# Designing a minibinder against a CUB domain of rat cubilin

This site on a CUB domain of rat cubilin posed a mixed chemical problem. Leucine, isoleucine, proline and aromatic side chains lay among charged residues and exposed loop backbone, so a binder had to cover a greasy surface while accommodating the polar groups running through it.

Target sequence: CGGYLTEDNQSFVSPDSDSNGRYDKGLSCIWYIVAPENKLVKLTFNVFTLEGPSSAGSCVYDYVQIADGASINSYLGGKFCGSRMPAPFISSGNFLTFQFVSDVTVEMRGFNATYTFV

Starting minibinder, 93 residues: GARVESYDVKRRGDYVIVFIWVRDPDGNRGRVAVMVDPNDLSDMEILVPRPDSYTVNSPELKRRFAKVLKRLLSDPELRREAVEELVELLDNQ

Co-folded model of the target and the binder:
Amino acid sequence: CGGYLTEDNQSFVSPDSDSNGRYDKGLSCIWYIVAPENKLVKLTFNVFTLEGPSSAGSCVYDYVQIADGASINSYLGGKFCGSRMPAPFISSGNFLTFQFVSDVTVEMRGFNATYTFV
Amino acid sequence: GARVESYDVKRRGDYVIVFIWVRDPDGNRGRVAVMVDPNDLSDMEILVPRPDSYTVNSPELKRRFAKVLKRLLSDPELRREAVEELVELLDNQ
Repeated sequence: CGGYLTEDNQSFVSPDSDSNGRYDKGLSCIWYIVAPENKLVKLTFNVFTLEGPSSAGSCVYDYVQIADGASINSYLGGKFCGSRMPAPFISSGNFLTFQFVSDVTVEMRGFNATYTFV
Repeated sequence: GARVESYDVKRRGDYVIVFIWVRDPDGNRGRVAVMVDPNDLSDMEILVPRPDSYTVNSPELKRRFAKVLKRLLSDPELRREAVEELVELLDNQ
């Protein structure tokens, strides 16, 4: 799962290999969204429901992590989980990195995200 | 409150984006982006990528942003004081 996304105005989703409406367990997927040199990436969520945070408030089970740049280690945007839909993201350059992690238990509806080049 | 570390203004056809990199009192880096139509400052998005941000779309906040953005974007020097004022408005929510 994951890979390079280079076409404008596309959507991608959390993997659901059984088509049971719940994302697969034990995933670590990374998508690299690559716009043309002089364009930025704007990403929005259409669906977002992941396993919620720990009692301490941290997304330690299942999460999406978004970075402004070509690597998940570029300018961390934080981890998102639970059922509150994250606000739209915009990159400062032509790369946005998107990671989805799921653990071995508790699957939810997952995400559907769309990106455009702006 | 958060302190401005750097900022950048990108102008693209029908819109302008103001990027503001900040550091909060705990030392964490954050990034604010404001995407606006320079010919209609009521048409803006304020993007704060922190998980604890809940509402940055209030009409009153956007009206105050528009006044500051008009001053910032009309100044060829892109003075830092206006950028700091935007961050102060966000801190006072």

All structures and binding effects described here came from computation rather than measurement.

The starting binder met the target mainly through its strands. Binder K10, F19 and W21 lay against a patch formed by target L40, S91 and S92, while binder L47 and P49 covered the target loop from P88 to I90. Binder R31 and E45 formed salt bridges with target D68 and K42, respectively. Each step mutated the incumbent, meaning the best binder so far, and was judged against it.

Step 1. R31K/Y54W, on strands 3 and 5, came out behind in the prediction. Lysine preserved arginine's salt bridge to target D68 and its hydrogen bond to the backbone of target I90, and added packing on target F89. Binder Y54 had only grazed target R84, and tryptophan found no lasting partner. These contacts did not explain the setback, and neither mutation could be blamed individually.

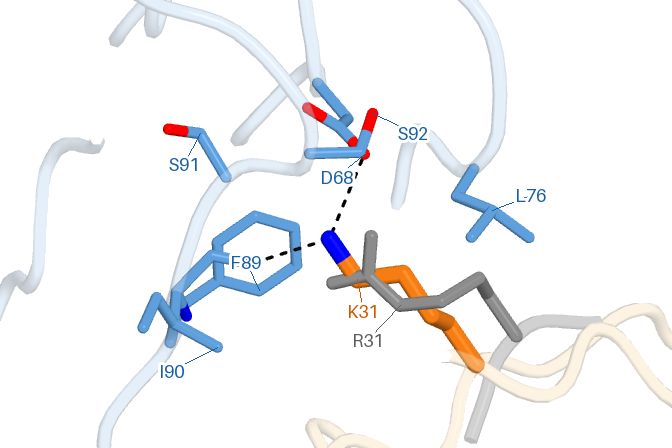
R31K near target D68, F89 and I90, with the old side chain gray, the new one orange and target residues blue. Dashes in these pictures mark polar contacts in a single prediction; the description keeps to bonds found in a majority of the models.

Step 2. I17M, on strand 2, was predicted to be severely damaging. Isoleucine had made only glancing contact with target L40 and I90, yet with methionine no reliable binding arrangement emerged. A β-branched residue may have supported the strand in a way that flexible methionine could not, but there were no trustworthy new contacts to inspect.

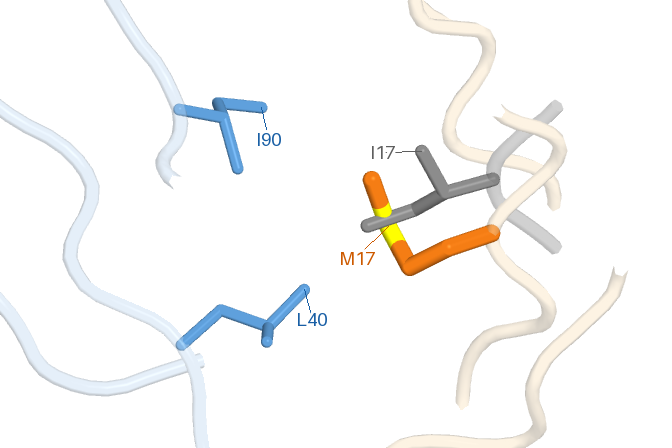
I17M beside target L40 and I90.

Step 3. With P49H/R50G, on strand 4 and the following loop, the modelled interaction got much stronger. Proline had rested on target F89. Histidine kept that contact, reached target A87 and hydrogen-bonded to the backbone of target P88, which proline's side chain could not do. Binder position 50 had no persistent contact before or after, while binder M35 gained packing on target V118. Histidine offered the more visible explanation, although glycine's flexibility may have contributed. This design became the incumbent.

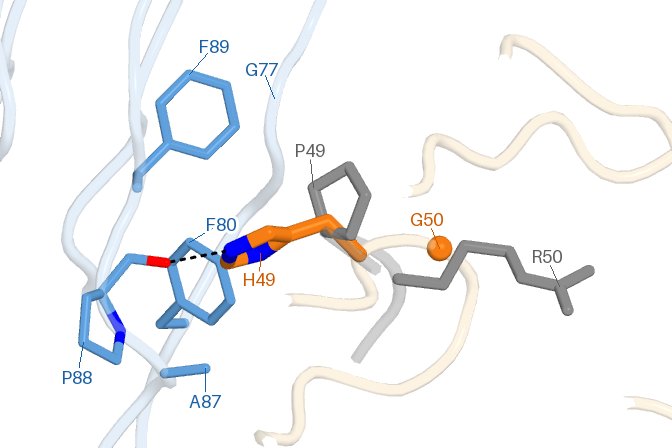
P49H/R50G with target A87, P88 and F89.

Step 4. R31P was predicted to destabilize the complex greatly. Proline lay against target G77 and F89 but gave up both the salt bridge to target D68 and the hydrogen bond to the backbone of target I90. Lacking an amide hydrogen, it may also have disturbed strand 3. New contacts from binder R29 to target Y75 and from binder S53 to target P86 did not make up the difference.

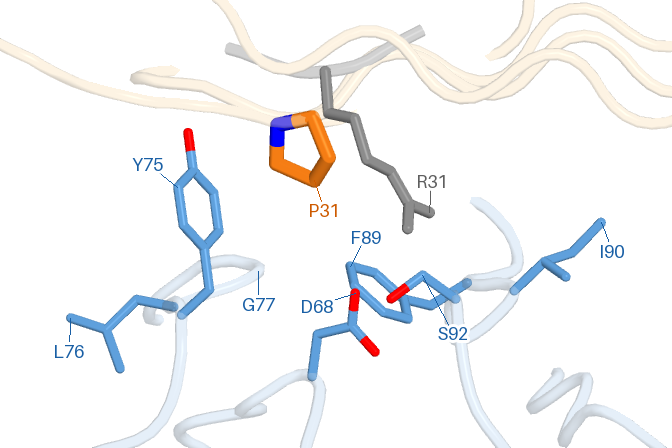
R31P among target D68, G77, F89 and I90.

Step 5. L47Y, on strand 4, was predicted to be advantageous. Tyrosine retained leucine's packing on target P88 and I90 and extended it to target K42. The larger ring probably covered more of this surface, where even lysine offers a stretch of hydrocarbon to lie against. The mutation joined P49H/R50G in the incumbent.

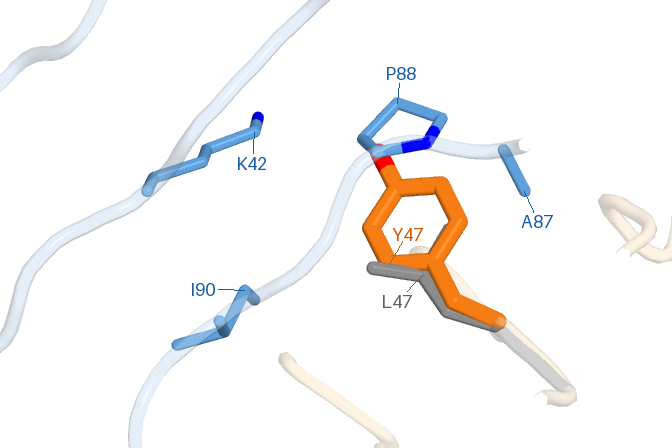
L47Y alongside target K42, P88 and I90.

Step 6. The modelled interaction got weaker with D52P/S53N, where a loop entered strand 5. Proline removed the salt bridge between binder D52 and target R84. Asparagine still packed on target F80, but its hydrogen bond went to the backbone of target G77, whereas serine's had gone to target A87. The lost charge pair was a plausible cause, though the two mutations were not separated.

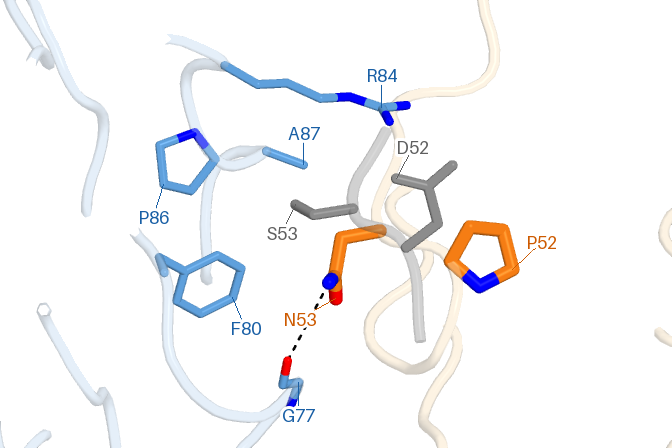
D52P/S53N with target G77, F80, R84 and A87.

Step 7. R31F was predicted to be damaging. Phenylalanine maintained the packing on target F89 but had no polar group for target D68 or the backbone of target I90. Elsewhere, binder Y47 reached target A87 and binder S53 reached target P86. Extra packing apparently could not replace arginine's polar interactions.

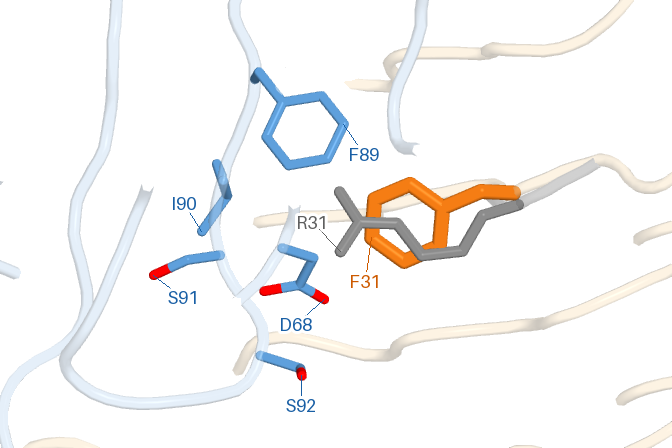
R31F near target D68, F89 and I90.

Step 8. M35I, on strand 3, fell behind the incumbent in the prediction. Methionine had spanned target I90 and V118, whereas isoleucine reached only the former. The shorter, branched side chain may have fitted this space less well despite being hydrophobic too. Added packing of binder S53 on target P86 did not rescue it.

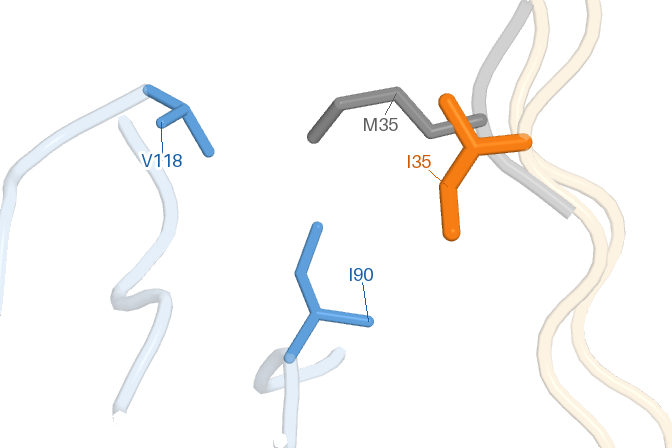
M35I beside target I90 and V118.

Step 9. K10R, on strand 1, was predicted to be tolerated. Lysine had leaned on target L40, while arginine packed on target S92 and hydrogen-bonded to its backbone. The exchange appeared to be roughly even, and the incumbent kept its lysine.

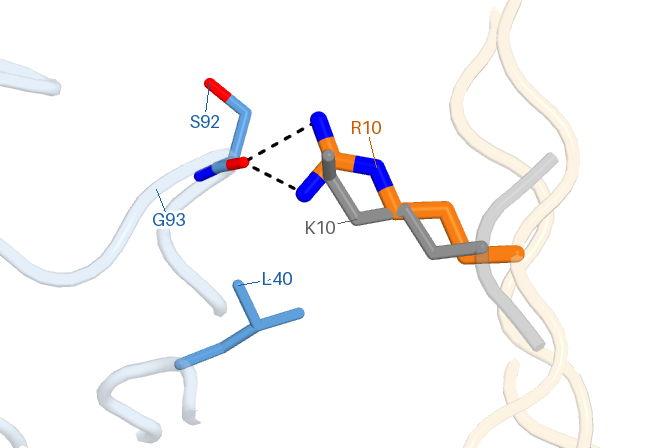
K10R with target L40, S92 and G93.

Step 10. Y47L/H49Y was predicted to destabilize the complex. Leucine gave up the contact with target K42. Tyrosine at binder position 49 preserved histidine's hydrogen bonds to the backbone of target A87 and P88, and widened its packing to include target F80 and P88. Undoing step 5 could have accounted for the loss, so the effect of H49Y itself remained unresolved.

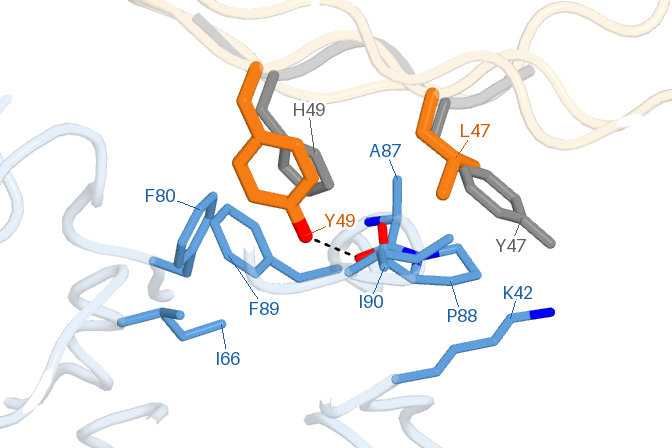
Y47L/H49Y among target K42, F80, A87, P88, F89 and I90.

Step 11. R31Y made the modelled interaction weaker. Tyrosine packed on target F89 and, unlike phenylalanine, maintained a hydrogen bond to the backbone of target I90. The neighboring packing gains of step 7 also reappeared. Target D68 still lost its partner, however, which pointed to that carboxylate as an important contact for this position.

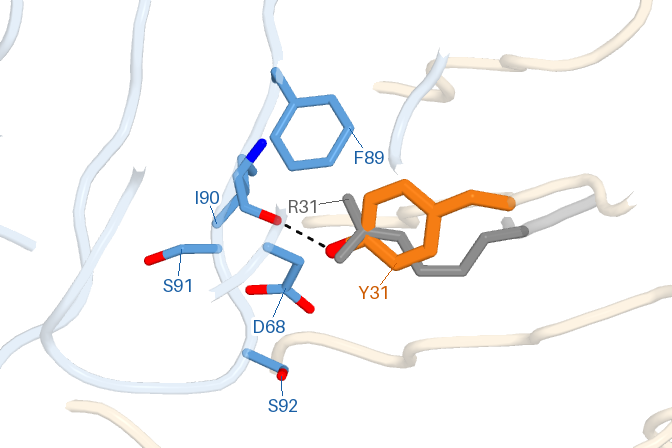
R31Y alongside target D68, F89 and I90.

Step 12. R29V, on strand 3, left the prediction essentially unchanged. Valine lay against target Y75 as arginine had, suggesting that this contact required neither a positive charge nor a long side chain. The mutation was not carried forward.

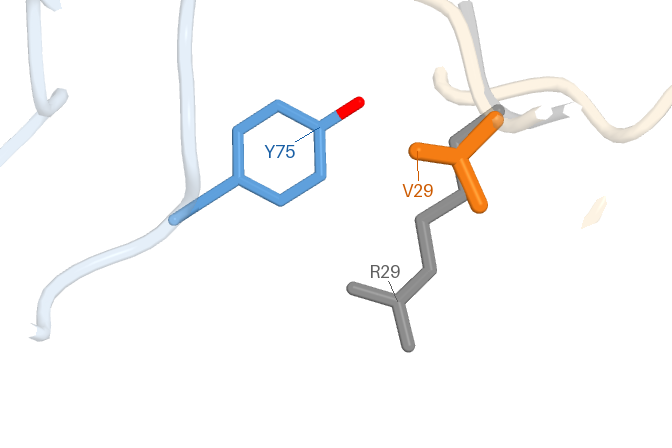
R29V next to target Y75.

Step 13. R12N, in a binder loop, came out level in the prediction. Arginine's hydrogen bond to the backbone of target N38 gave way to one from asparagine to the backbone of target V118. Either partner seemed to serve, and the incumbent stayed as it was.

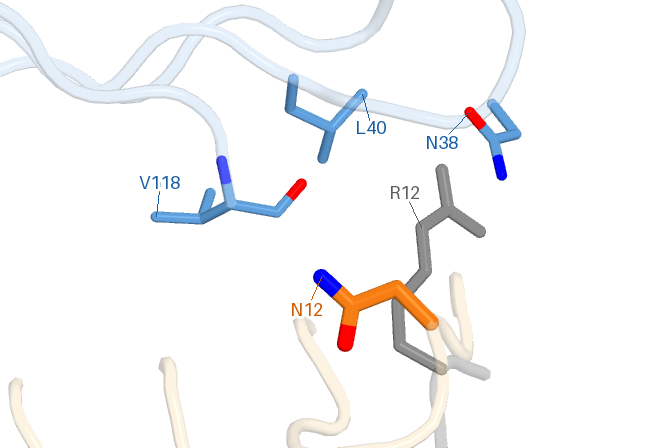
R12N with target N38, L40 and V118.

Step 14. R12Q/R31Q was predicted to be tolerated. Binder Q12 hydrogen-bonded to the backbones of target N38 and V118 and packed on target L40 and V118, while binder M35 lost its contact with the latter. Binder Q31 stayed on target F89 and replaced the salt bridge to target D68 with a hydrogen bond, but let go of target I90. A neutral partner for the carboxylate may have sufficed, or gains at binder position 12 may have masked a cost. The pair was not adopted.

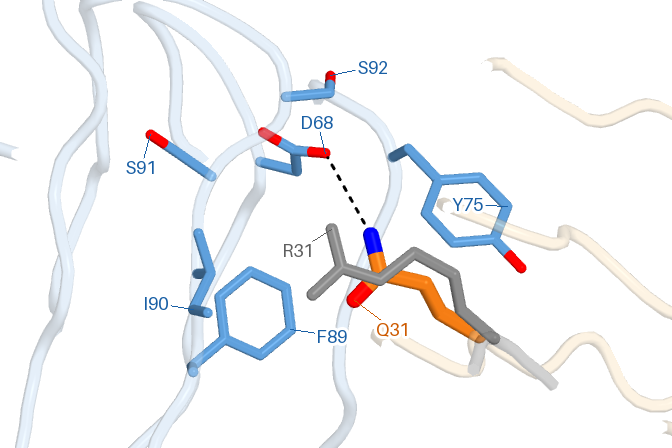
R31Q near target D68, F89 and I90.

Step 15. I17W/H49I came out far behind in the prediction. Tryptophan pressed on target L40 and I90, which isoleucine had only brushed. Binder I49 touched target G77 and F89 but lost histidine's hydrogen bonds to the target backbone. Binder K10, F19 and R31 also lost packing on target L40, I90 and F89, respectively. The bulky tryptophan may have shifted the interface, although this step could not divide the blame.

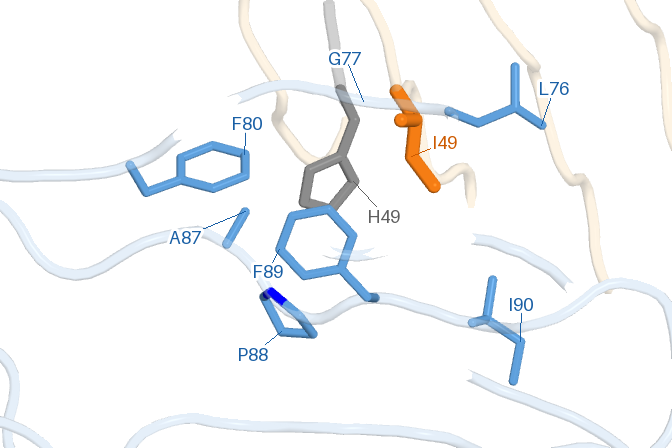
H49I among target G77, A87, P88 and F89.

Step 16. The modelled interaction became much weaker with Y47G. Tyrosine had covered target K42, P88 and I90, and glycine held on to none of them. Together with the leucine comparison, this suggested that broad side-chain coverage mattered here. Glycine may also have loosened strand 4.

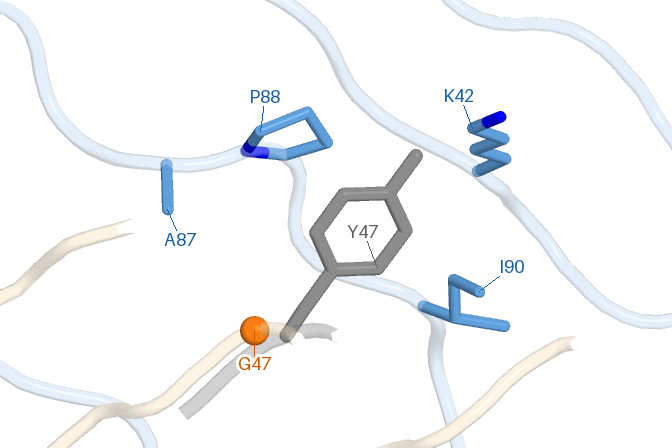
Y47G beside target K42, P88 and I90.

Step 17. S53Y, on strand 5, was predicted to be damaging. Tyrosine packed on target F80, A87 and F89 and exchanged serine's hydrogen bond to the backbone of target A87 for one to that of target L76. Binder I17, Y47 and P51 gained contacts, but binder K10, F19 and R31 lost the same packing as in step 15. Making room for the ring seemed to compromise the fit elsewhere.

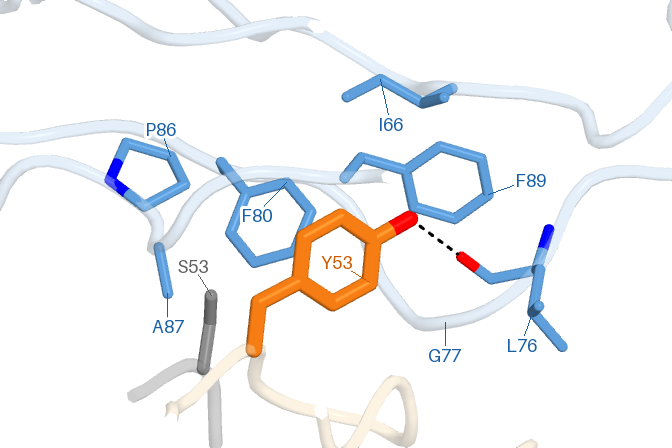
S53Y with target L76, F80, A87 and F89.

Step 18. Y54M, also on strand 5, was predicted to stabilize the complex. Methionine merely skimmed target A87, as tyrosine had, so its own contacts did not explain the gain. Elsewhere, binder I17 settled onto target L40 and I90 and binder S53 onto target A87, while binder M35 left target V118. The benefit may have come indirectly, through a small change in how the binder sat. This design became the incumbent.

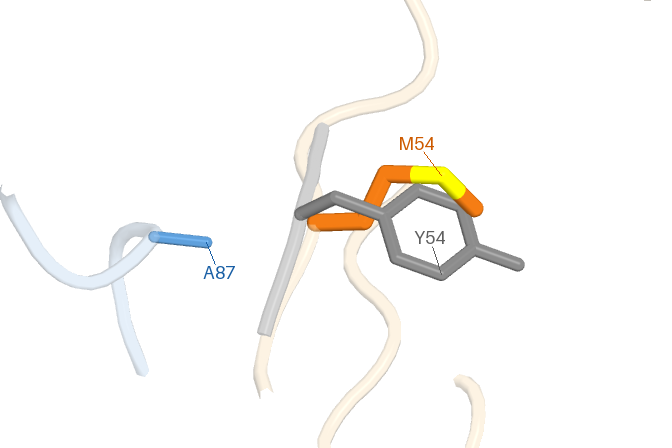
Y54M next to target A87.

Step 19. H49I on its own came out behind in the prediction. Isoleucine packed on target G77 and F89 but could not reproduce histidine's hydrogen bonds to the backbone of target A87 and P88, and binder S53 lost its packing on target A87. This supported a role for hydrogen bonding at binder position 49. The loss was smaller than in step 15, hinting that I17W had added its own cost, although the incumbents differed.

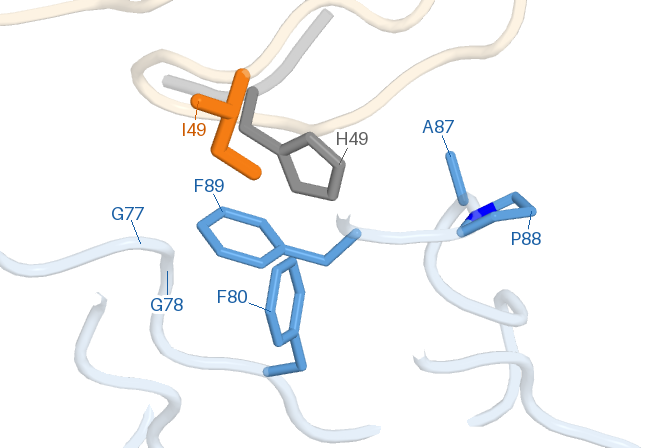
H49I alongside target G77, A87, P88 and F89.

The best design overall was the incumbent from step 18, which carried L47Y/P49H/R50G/Y54M. It came out far ahead of the starting binder in the prediction, and its interface was modelled with confidence.

Final sequence: GARVESYDVKRRGDYVIVFIWVRDPDGNRGRVAVMVDPNDLSDMEIYVHGPDSMTVNSPELKRRFAKVLKRLLSDPELRREAVEELVELLDNQ

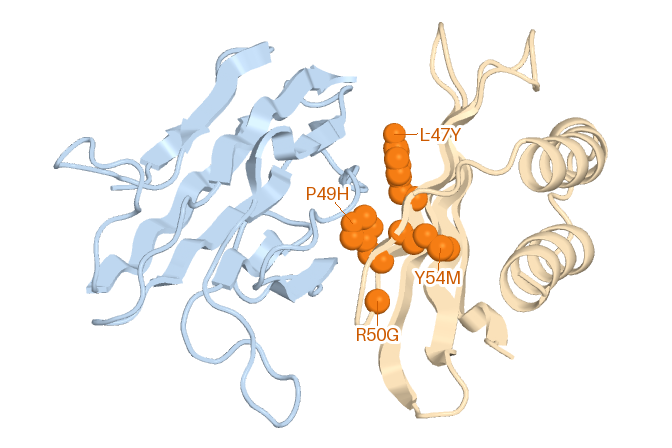
The whole final complex, with the target pale blue, the binder pale orange and side chains that differ from the start shown as orange spheres.

The predictions favored a binder that both covered the target loop from A87 to I90 and hydrogen-bonded to its backbone. At binder position 47, a broad aromatic side chain over target P88 and I90 did best. At binder position 49, histidine, introduced together with G50, combined packing with hydrogen bonds to the target backbone. Binder position 31 appeared to need a polar group that reached target D68, with arginine the best-supported choice, since glutamine and lysine were tested only alongside other mutations.

Around this center, the favored binder had methionine at positions 35 and 54, isoleucine at 17 and a small serine at 53. It retained F19 and W21 as aromatic cover, along with the salt bridges from its E45 and D52 to target K42 and R84, though none of those four binder residues was tested alone. Binder positions 10, 12 and 29 accepted the alternatives tried. The predictions argued against proline or aromatic rings at binder position 31, glycine at 47, isoleucine at 49, methionine and probably tryptophan at 17, and tyrosine at 53, where new local contacts came at the expense of packing elsewhere.